Substitutions in a minibinder against a corrinoid protein

The target is the B12-binding domain of dimethylamine corrinoid protein 2 from Methanosarcina acetivorans.

Target sequence: LGVIVNGTVEGDVHDIGKSIVSTMLQSAGFEVHDIGRDVPIKNFVEKAKEVNADMIGLSALMTTTMQGQRDVIELLKEEGMRERVKVMVGGAPATQAWADKIGADCYAENASEAVAKAKELLLGK

Starting binder, 86 residues: SKLKKAIRAGKKWVREQVEELARKHNLSADEIISELSDPIYEKVKELLREFGLDGPSDKLEYLRLLSIAYTALIKEAKRVAAELNQ

Backbone model:
Amino acid sequence: LGVIVNGTVEGDVHDIGKSIVSTMLQSAGFEVHDIGRDVPIKNFVEKAKEVNADMIGLSALMTTTMQGQRDVIELLKEEGMRERVKVMVGGAPATQAWADKIGADCYAENASEAVAKAKELLLGK
Amino acid sequence: SKLKKAIRAGKKWVREQVEELARKHNLSADEIISELSDPIYEKVKELLREFGLDGPSDKLEYLRLLSIAYTALIKEAKRVAAELNQ
């Protein structure tokens, strides 16, 4: 159905919500590369290149680490990849307004929304 | 609904945990959330079981409920932690 790189941004060690999302995306038929937590910004982009990802999922649980979500998007732009890769953001401090501000493609509040949004962005075109 | 009742009970428990942690330590809101993330996950599993929402028939539905409840309790922890820092 599509290839998704999913992880929790650098400085953030929270894994539970991200892992549930990874499991539900896998169950829906996506190829999911869960790269864990505390993931350096460049590793998201490097993994996306390696596996030809269609989407990157970015989780942050703390207000202080949300900036990493923006940093990944900026690096994708710098690498000329932003138009090729959809970006989903999630995590408790994130909102739709935040996703819009940083230029993400969507916001998912929970795992069910993550699956629905991934299908919408990758299959419903 | 059973899920709303489970979440309500969970929010009460979360408030107690945040208040307990804040009393014993001088932690920021982010540090409180970091400490409670795993305990909240275990509590969500307990609450779903207690309210009869952990049936064997649909693993994906269970994961959906888990995600909703976990998200709600984490958000409550953040809200309470912010209140205590005021």
């Amino acid at each position: 159905l599509g290839v998704i790189v999913n992880g929790t941004v650098e400085g953030d060690v929270h894994d539970i919500g991200k892992s549930i999302v990874s499991t539900m995306l896998q169950s829906a038929g996506f190829e999911v590369h869960d790269i864990g937590r505390d993931v350096p910004i460049k590793n998201f982009v490097e993994k996306a290149k390696e596996v030809n990802a269609d989407m990157i999922g970015l989780s942050a649980l703390m207000t202080t680490t949300m900036q990493g979500q923006r940093d990944v998007i900026e690096l994708l732009k710098e690498e000329g990849m932003r138009e090729r890769v959809k970006v989903m953001v999630g995590g408790a401090p994130a909102t739709q307004a935040w996703a819009d501000k940083i230029g993400a493609d969507c916001y998912a509040e929970n795992a069910s929304e993550a699956v629905a949004k991934a299908k919408e962005l990758l299959l419903g075109k | 609904s059973k899920l709303k009742k489970a979440i309500r009970a969970g929010k009460k428990w979360v408030r107690e945990q945040v208040e307990e942690l804040a009393r014993k330590h001088n932690l920021s809101a982010d540090e409180i959330i970091s400490e409670l993330s795993d305990p909240i996950y275990e509590k969500v599993k307990e609450l779903l079981r207690e309210f009869g929402l952990d049936g064997p028939s649909d693993k994906l539905e269970y994961l959906r409920l888990l995600s909703i409840a976990y998200t709600a309790l984490i958000k409550e922890a953040k809200r309470v932690a912010a209140e205590l820092n005021q």

The target site combines a helical surface, including Ile16, Ile20, Met24 and Ala111, with loops carrying His14, Leu61 to Thor64, Ala92, Pro93 and Glu109. The binder faces it with helices 2 and 3. All structures and binding outcomes here are computational estimates, not measurements. Each variant is made from, and compared with, the best design so far, called the incumbent.

1. Q: Binder Tyr41, on helix 2, rests against target Ile16. What does p.Tyr41Phe do? A: Predicted binding is essentially unchanged, and the incumbent stays. Phenylalanine keeps the Ile16 contact, suggesting that the hydroxyl contributes little.

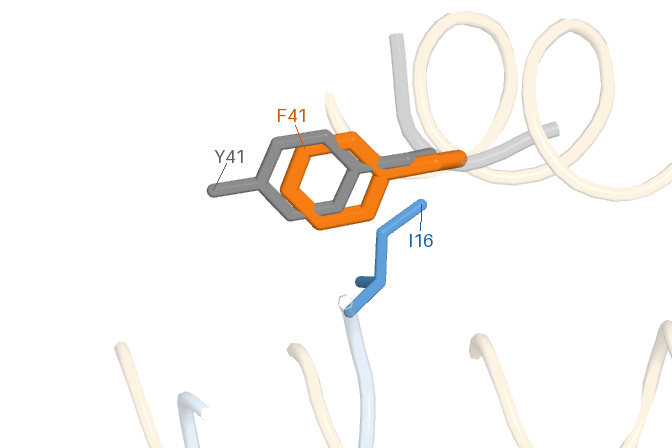
The p.Tyr41Phe substitution beside target Ile16, with the old side chain gray, the new one orange and the target blue. Here and below, any dashes link polar atoms that lie close in one sampled model; a bond that most other predictions lack is treated as absent in the text.

2. Q: On helix 3, binder Ser67 hydrogen-bonds to the backbone of target Ala111. How does p.Ser67Asp fare? A: It makes no appreciable difference to predicted binding and is dropped. Aspartate preserves the bond and lies against target Ile20 and Ala111. The cost of partly burying a charge may offset the added contact.

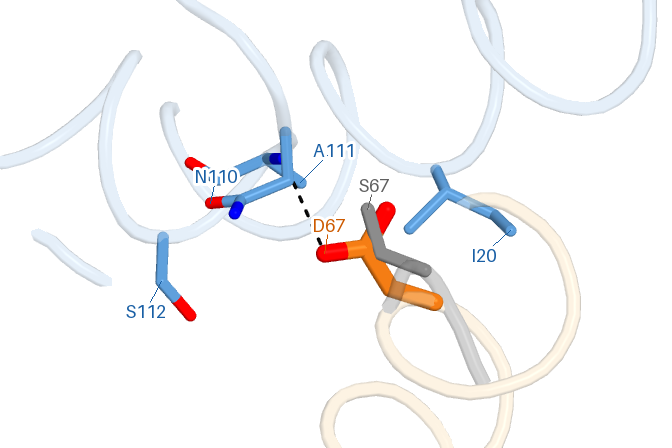
The p.Ser67Asp substitution with target Ile20, Asn110, Ala111 and Ser112.

3. Q: What if the binder's ring against target Ile16 gives way to an acid, through p.Tyr41Glu? A: Modelled binding holds level, so Tyr41 remains. Glutamate still meets Ile16, while binder Ser37 gains a hydrogen bond to target His14. An aromatic ring appears unnecessary here.

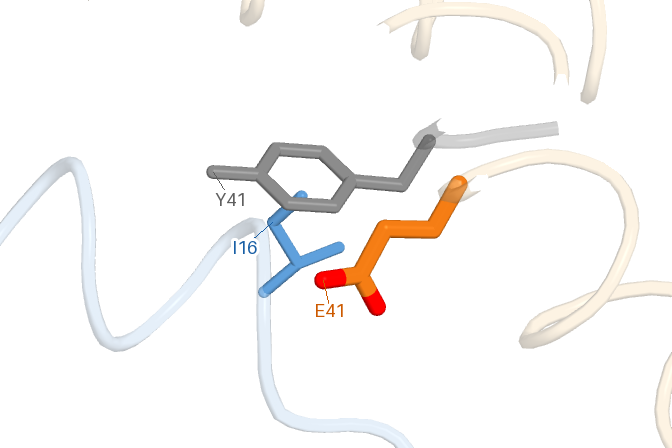
The p.Tyr41Glu substitution beside target Ile16.

4. Q: Binder Ser37, on helix 2, only grazes target His14, Ile16 and Leu61. What follows from p.Ser37Tyr? A: It is predicted to improve binding slightly, and the variant becomes the incumbent. Tyrosine packs against those residues and hydrogen-bonds to the target backbone at Asp15 and Ile16. Its ring probably fills space that serine leaves open while carrying a hydroxyl to the backbone.

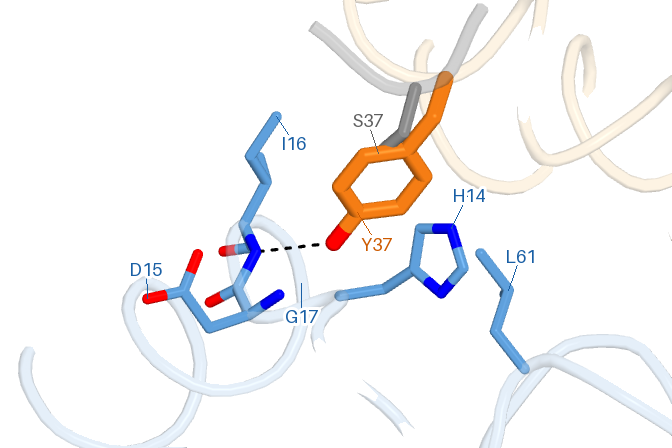
The p.Ser37Tyr substitution among target His14, Asp15, Ile16, Gly17 and Leu61.

5. Q: Binder Ser34, on helix 2, lightly brushes target His14 and Met62. What is the effect of p.Ser34Lys? A: The prediction is about the same, and serine stays. Lysine merely skims target Val13, so its extra length and charge seem to find no useful partner.

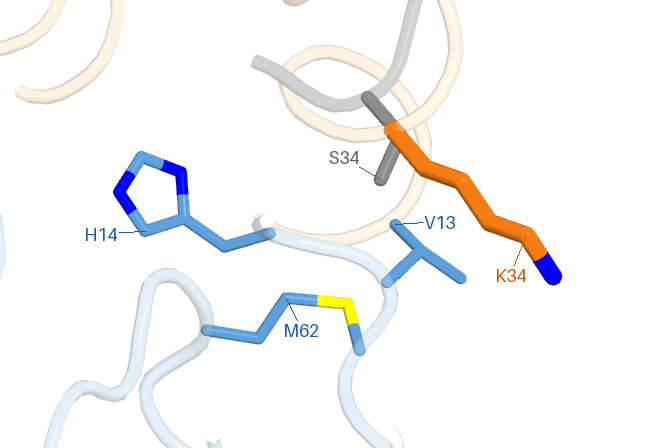
The p.Ser34Lys substitution with target Val13, His14 and Met62.

6. Q: Binder Arg64, on helix 3, has marginal contact with target Met24 and Ser112. How does p.Arg64Val compare? A: It is predicted to impair binding and is discarded. Valine settles against Met24, but contacts elsewhere disappear, including binder Asp30's bond to the target Thr63 backbone. Valine's β-branched shape suits helices poorly and may shift the binder's fit.

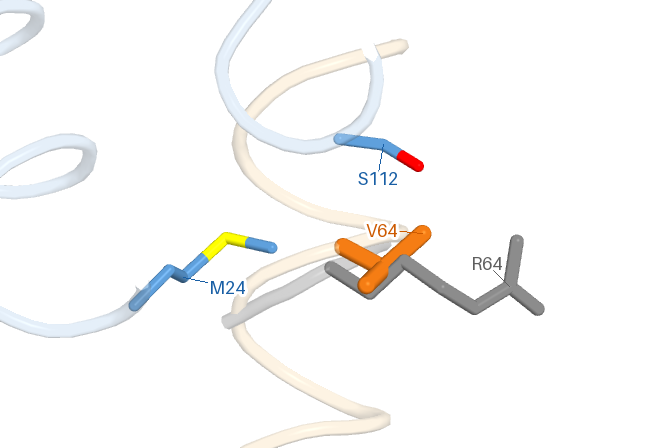
The p.Arg64Val substitution near target Met24 and Ser112.

7. Q: Binder Asp30, on helix 2, lies against target Met62 and hydrogen-bonds to the side chain and backbone of target Thr63. What happens with p.Asp30His? A: This variant is predicted to impair binding severely, so aspartate stays. The binder cannot be placed reliably, leaving its new contacts unknown. A bulkier, largely neutral ring probably cannot reproduce the carboxylate's bonds to this loop.

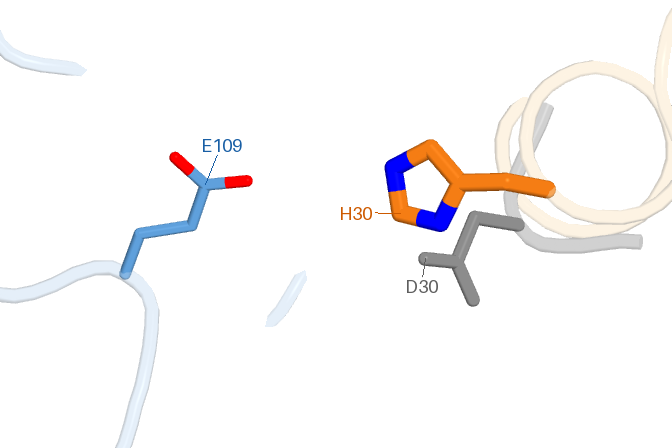
The p.Asp30His substitution with target Glu109, the old binder superimposed on the new pose.

8. Q: Binder Tyr37 contacts target His14, Ile16 and Leu61 and bonds to the nearby backbone. What does p.Tyr37Gln do? A: Glutamine is predicted to impair binding, and the incumbent stands. It retains the backbone bonds to target Asp15 and Ile16 but loses Leu61, while binder Asp30 loses its bonds to target Thr63. Hydrogen bonding alone seems not to replace the ring.

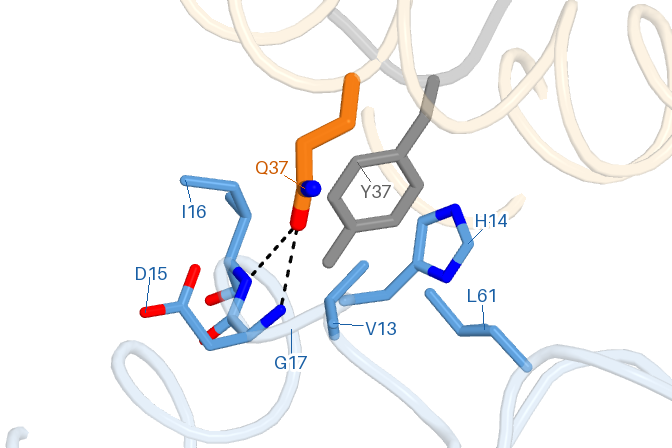
The p.Tyr37Gln substitution among target Val13 to Gly17 and Leu61.

9. Q: Binder Tyr70, on helix 3, leans on target Ile16. What comes of p.Tyr70Phe? A: Removing the hydroxyl is predicted to improve binding, making this the incumbent. The ring stays on Ile16. Binder Ser34 gains a hydrogen bond to target His14, and binder Tyr37 trades its backbone partner Asp15 for target Gly17. A wholly nonpolar ring may sit more comfortably on this hydrophobic patch.

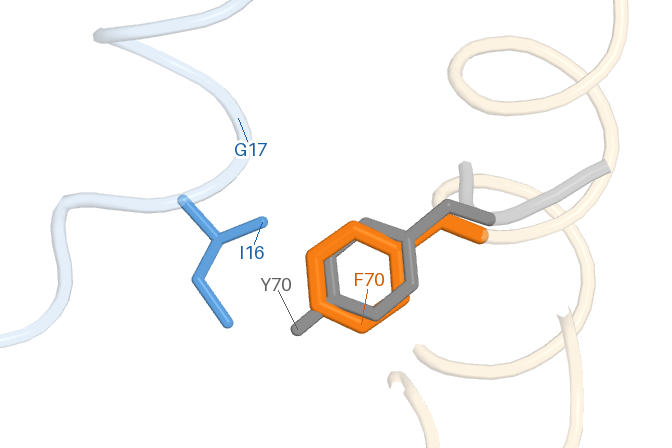
The p.Tyr70Phe substitution beside target Ile16 and Gly17.

10. Q: Binder Asp30 now contacts target Met62 and Thr63 and hydrogen-bonds to target Thr63 and Thr64. How does p.Asp30Thr fare? A: It is predicted to impair binding greatly and is rejected. No trustworthy arrangement of the complex emerges. Since both histidine and compact threonine fare badly, the loop probably favors aspartate's particular charge and geometry.

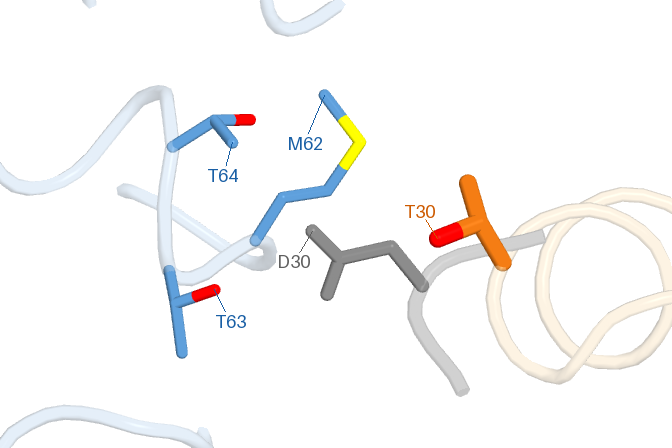
The p.Asp30Thr substitution with target Met62, Thr63 and Thr64.

11. Q: Binder Leu60, on helix 3, sits against target Ser27. What does p.Leu60Asn change? A: Computed binding hardly moves, and leucine is retained. Asparagine only brushes target Met24 and Ser27. This peripheral contact may matter little, or gains elsewhere may compensate, such as binder Lys78's bond to the target Pro93 backbone.

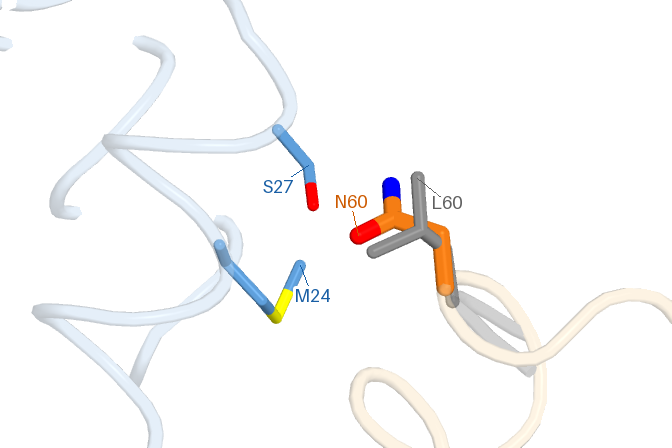
The p.Leu60Asn substitution near target Met24 and Ser27.

12. Q: Binder Phe70 rests on target Ile16. What is the result of p.Phe70Ile? A: The exchange is predicted to impair binding, so phenylalanine stays. Isoleucine scarcely reaches target Ile16 and Ile20, and binder Ser34 loses its bond to target His14. Hydrophobicity is apparently insufficient without the ring's reach.

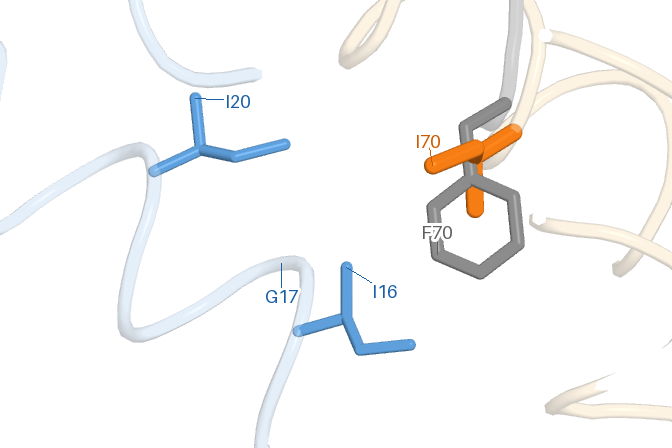
The p.Phe70Ile substitution with target Ile16, Gly17 and Ile20.

13. Q: Binder Tyr37 packs against target His14, Ile16 and Leu61, bonding to the target backbone at Ile16 and Gly17. What about p.Tyr37His? A: Histidine is predicted to impair binding and is not kept. It has the same packing partners but lacks the backbone bonds, probably because it is too short. Together with glutamine, it suggests that this position needs both packing and bonding.

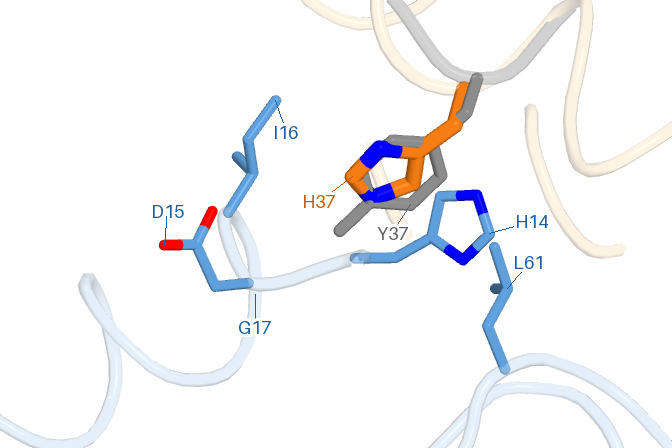
The p.Tyr37His substitution among target His14 to Gly17 and Leu61.

14. Q: Binder Ser67 still bonds to the target Ala111 backbone. What does p.Ser67Met bring? A: It is predicted to impair binding sharply, leaving the incumbent in place. Methionine contacts target Gly17, Ile20 and Asn110 but forfeits the bond. Aspartate keeps that bond and is tolerated, so lost bonding, added bulk or both are likely responsible.

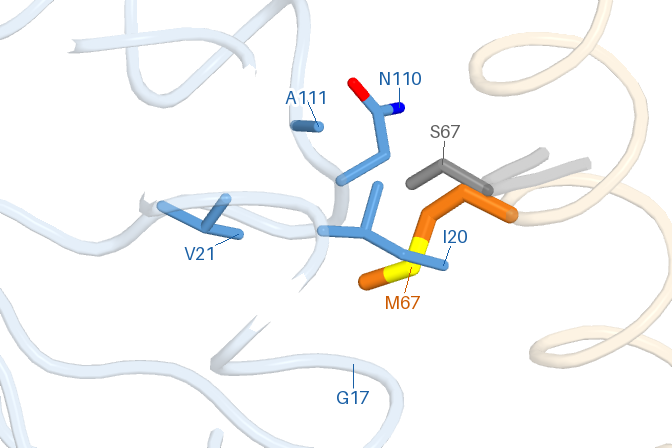
The p.Ser67Met substitution with target Gly17, Ile20, Val21, Asn110 and Ala111.

15. Q: Binder Ile33, on helix 2, contacts target Leu61. How does p.Ile33Val compare? A: The smaller residue is predicted to improve binding slightly and is carried forward. Valine keeps the Leu61 contact, binder Asp30 regains a bond to the target Thr63 side chain, and binder Thr71 meets target Glu109. Trimming a carbon may let the helix settle better against the loop.

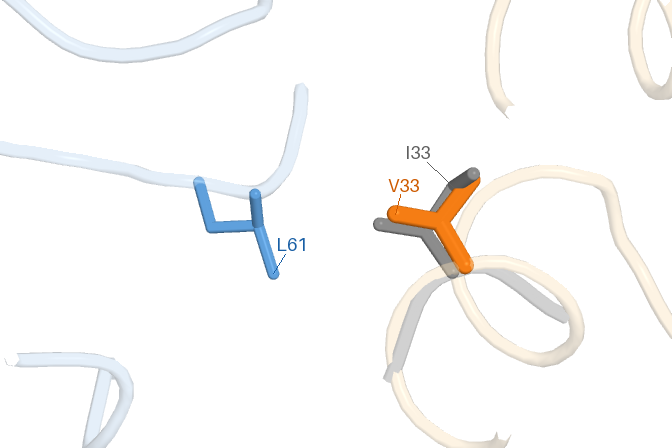
The p.Ile33Val substitution beside target Leu61.

The best design overall combines p.Ile33Val, p.Ser37Tyr and p.Tyr70Phe. Together they are predicted to improve binding greatly over the start, although the modelled interface carries only moderate confidence.

Final sequence: SKLKKAIRAGKKWVREQVEELARKHNLSADEIVSELYDPIYEKVKELLREFGLDGPSDKLEYLRLLSIAFTALIKEAKRVAAELNQ

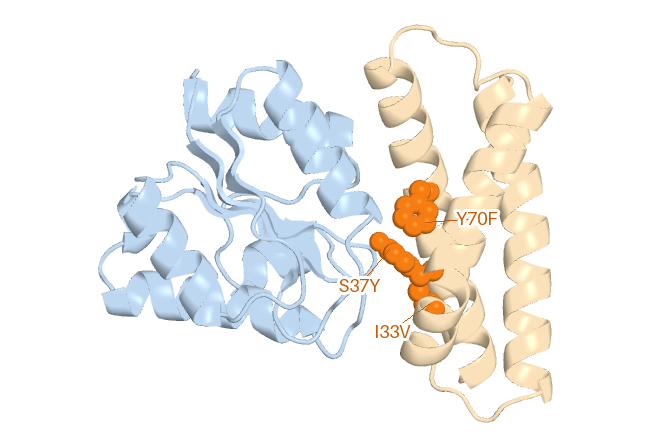
The final complex, with the target pale blue, the binder pale orange and side chains that differ from the start as orange spheres.

On binder helix 2, the predictions favor aspartate at 30 for the target's Met62 to Thr64 loop, and tyrosine at 37 to combine packing with backbone bonds around target Ile16. Compact valine at 33 has a slight edge against target Leu61. On helix 3, they favor a small hydrogen-bonding residue at 67 for target Ala111 and a nonpolar aromatic ring at 70 for target Ile16. Binder positions 34, 41 and 60 tolerate the substitutions tried. The predictions argue against replacing Asp30, shortening Tyr37, removing the ring at 70, or placing valine at 64 or a long nonpolar side chain at 67.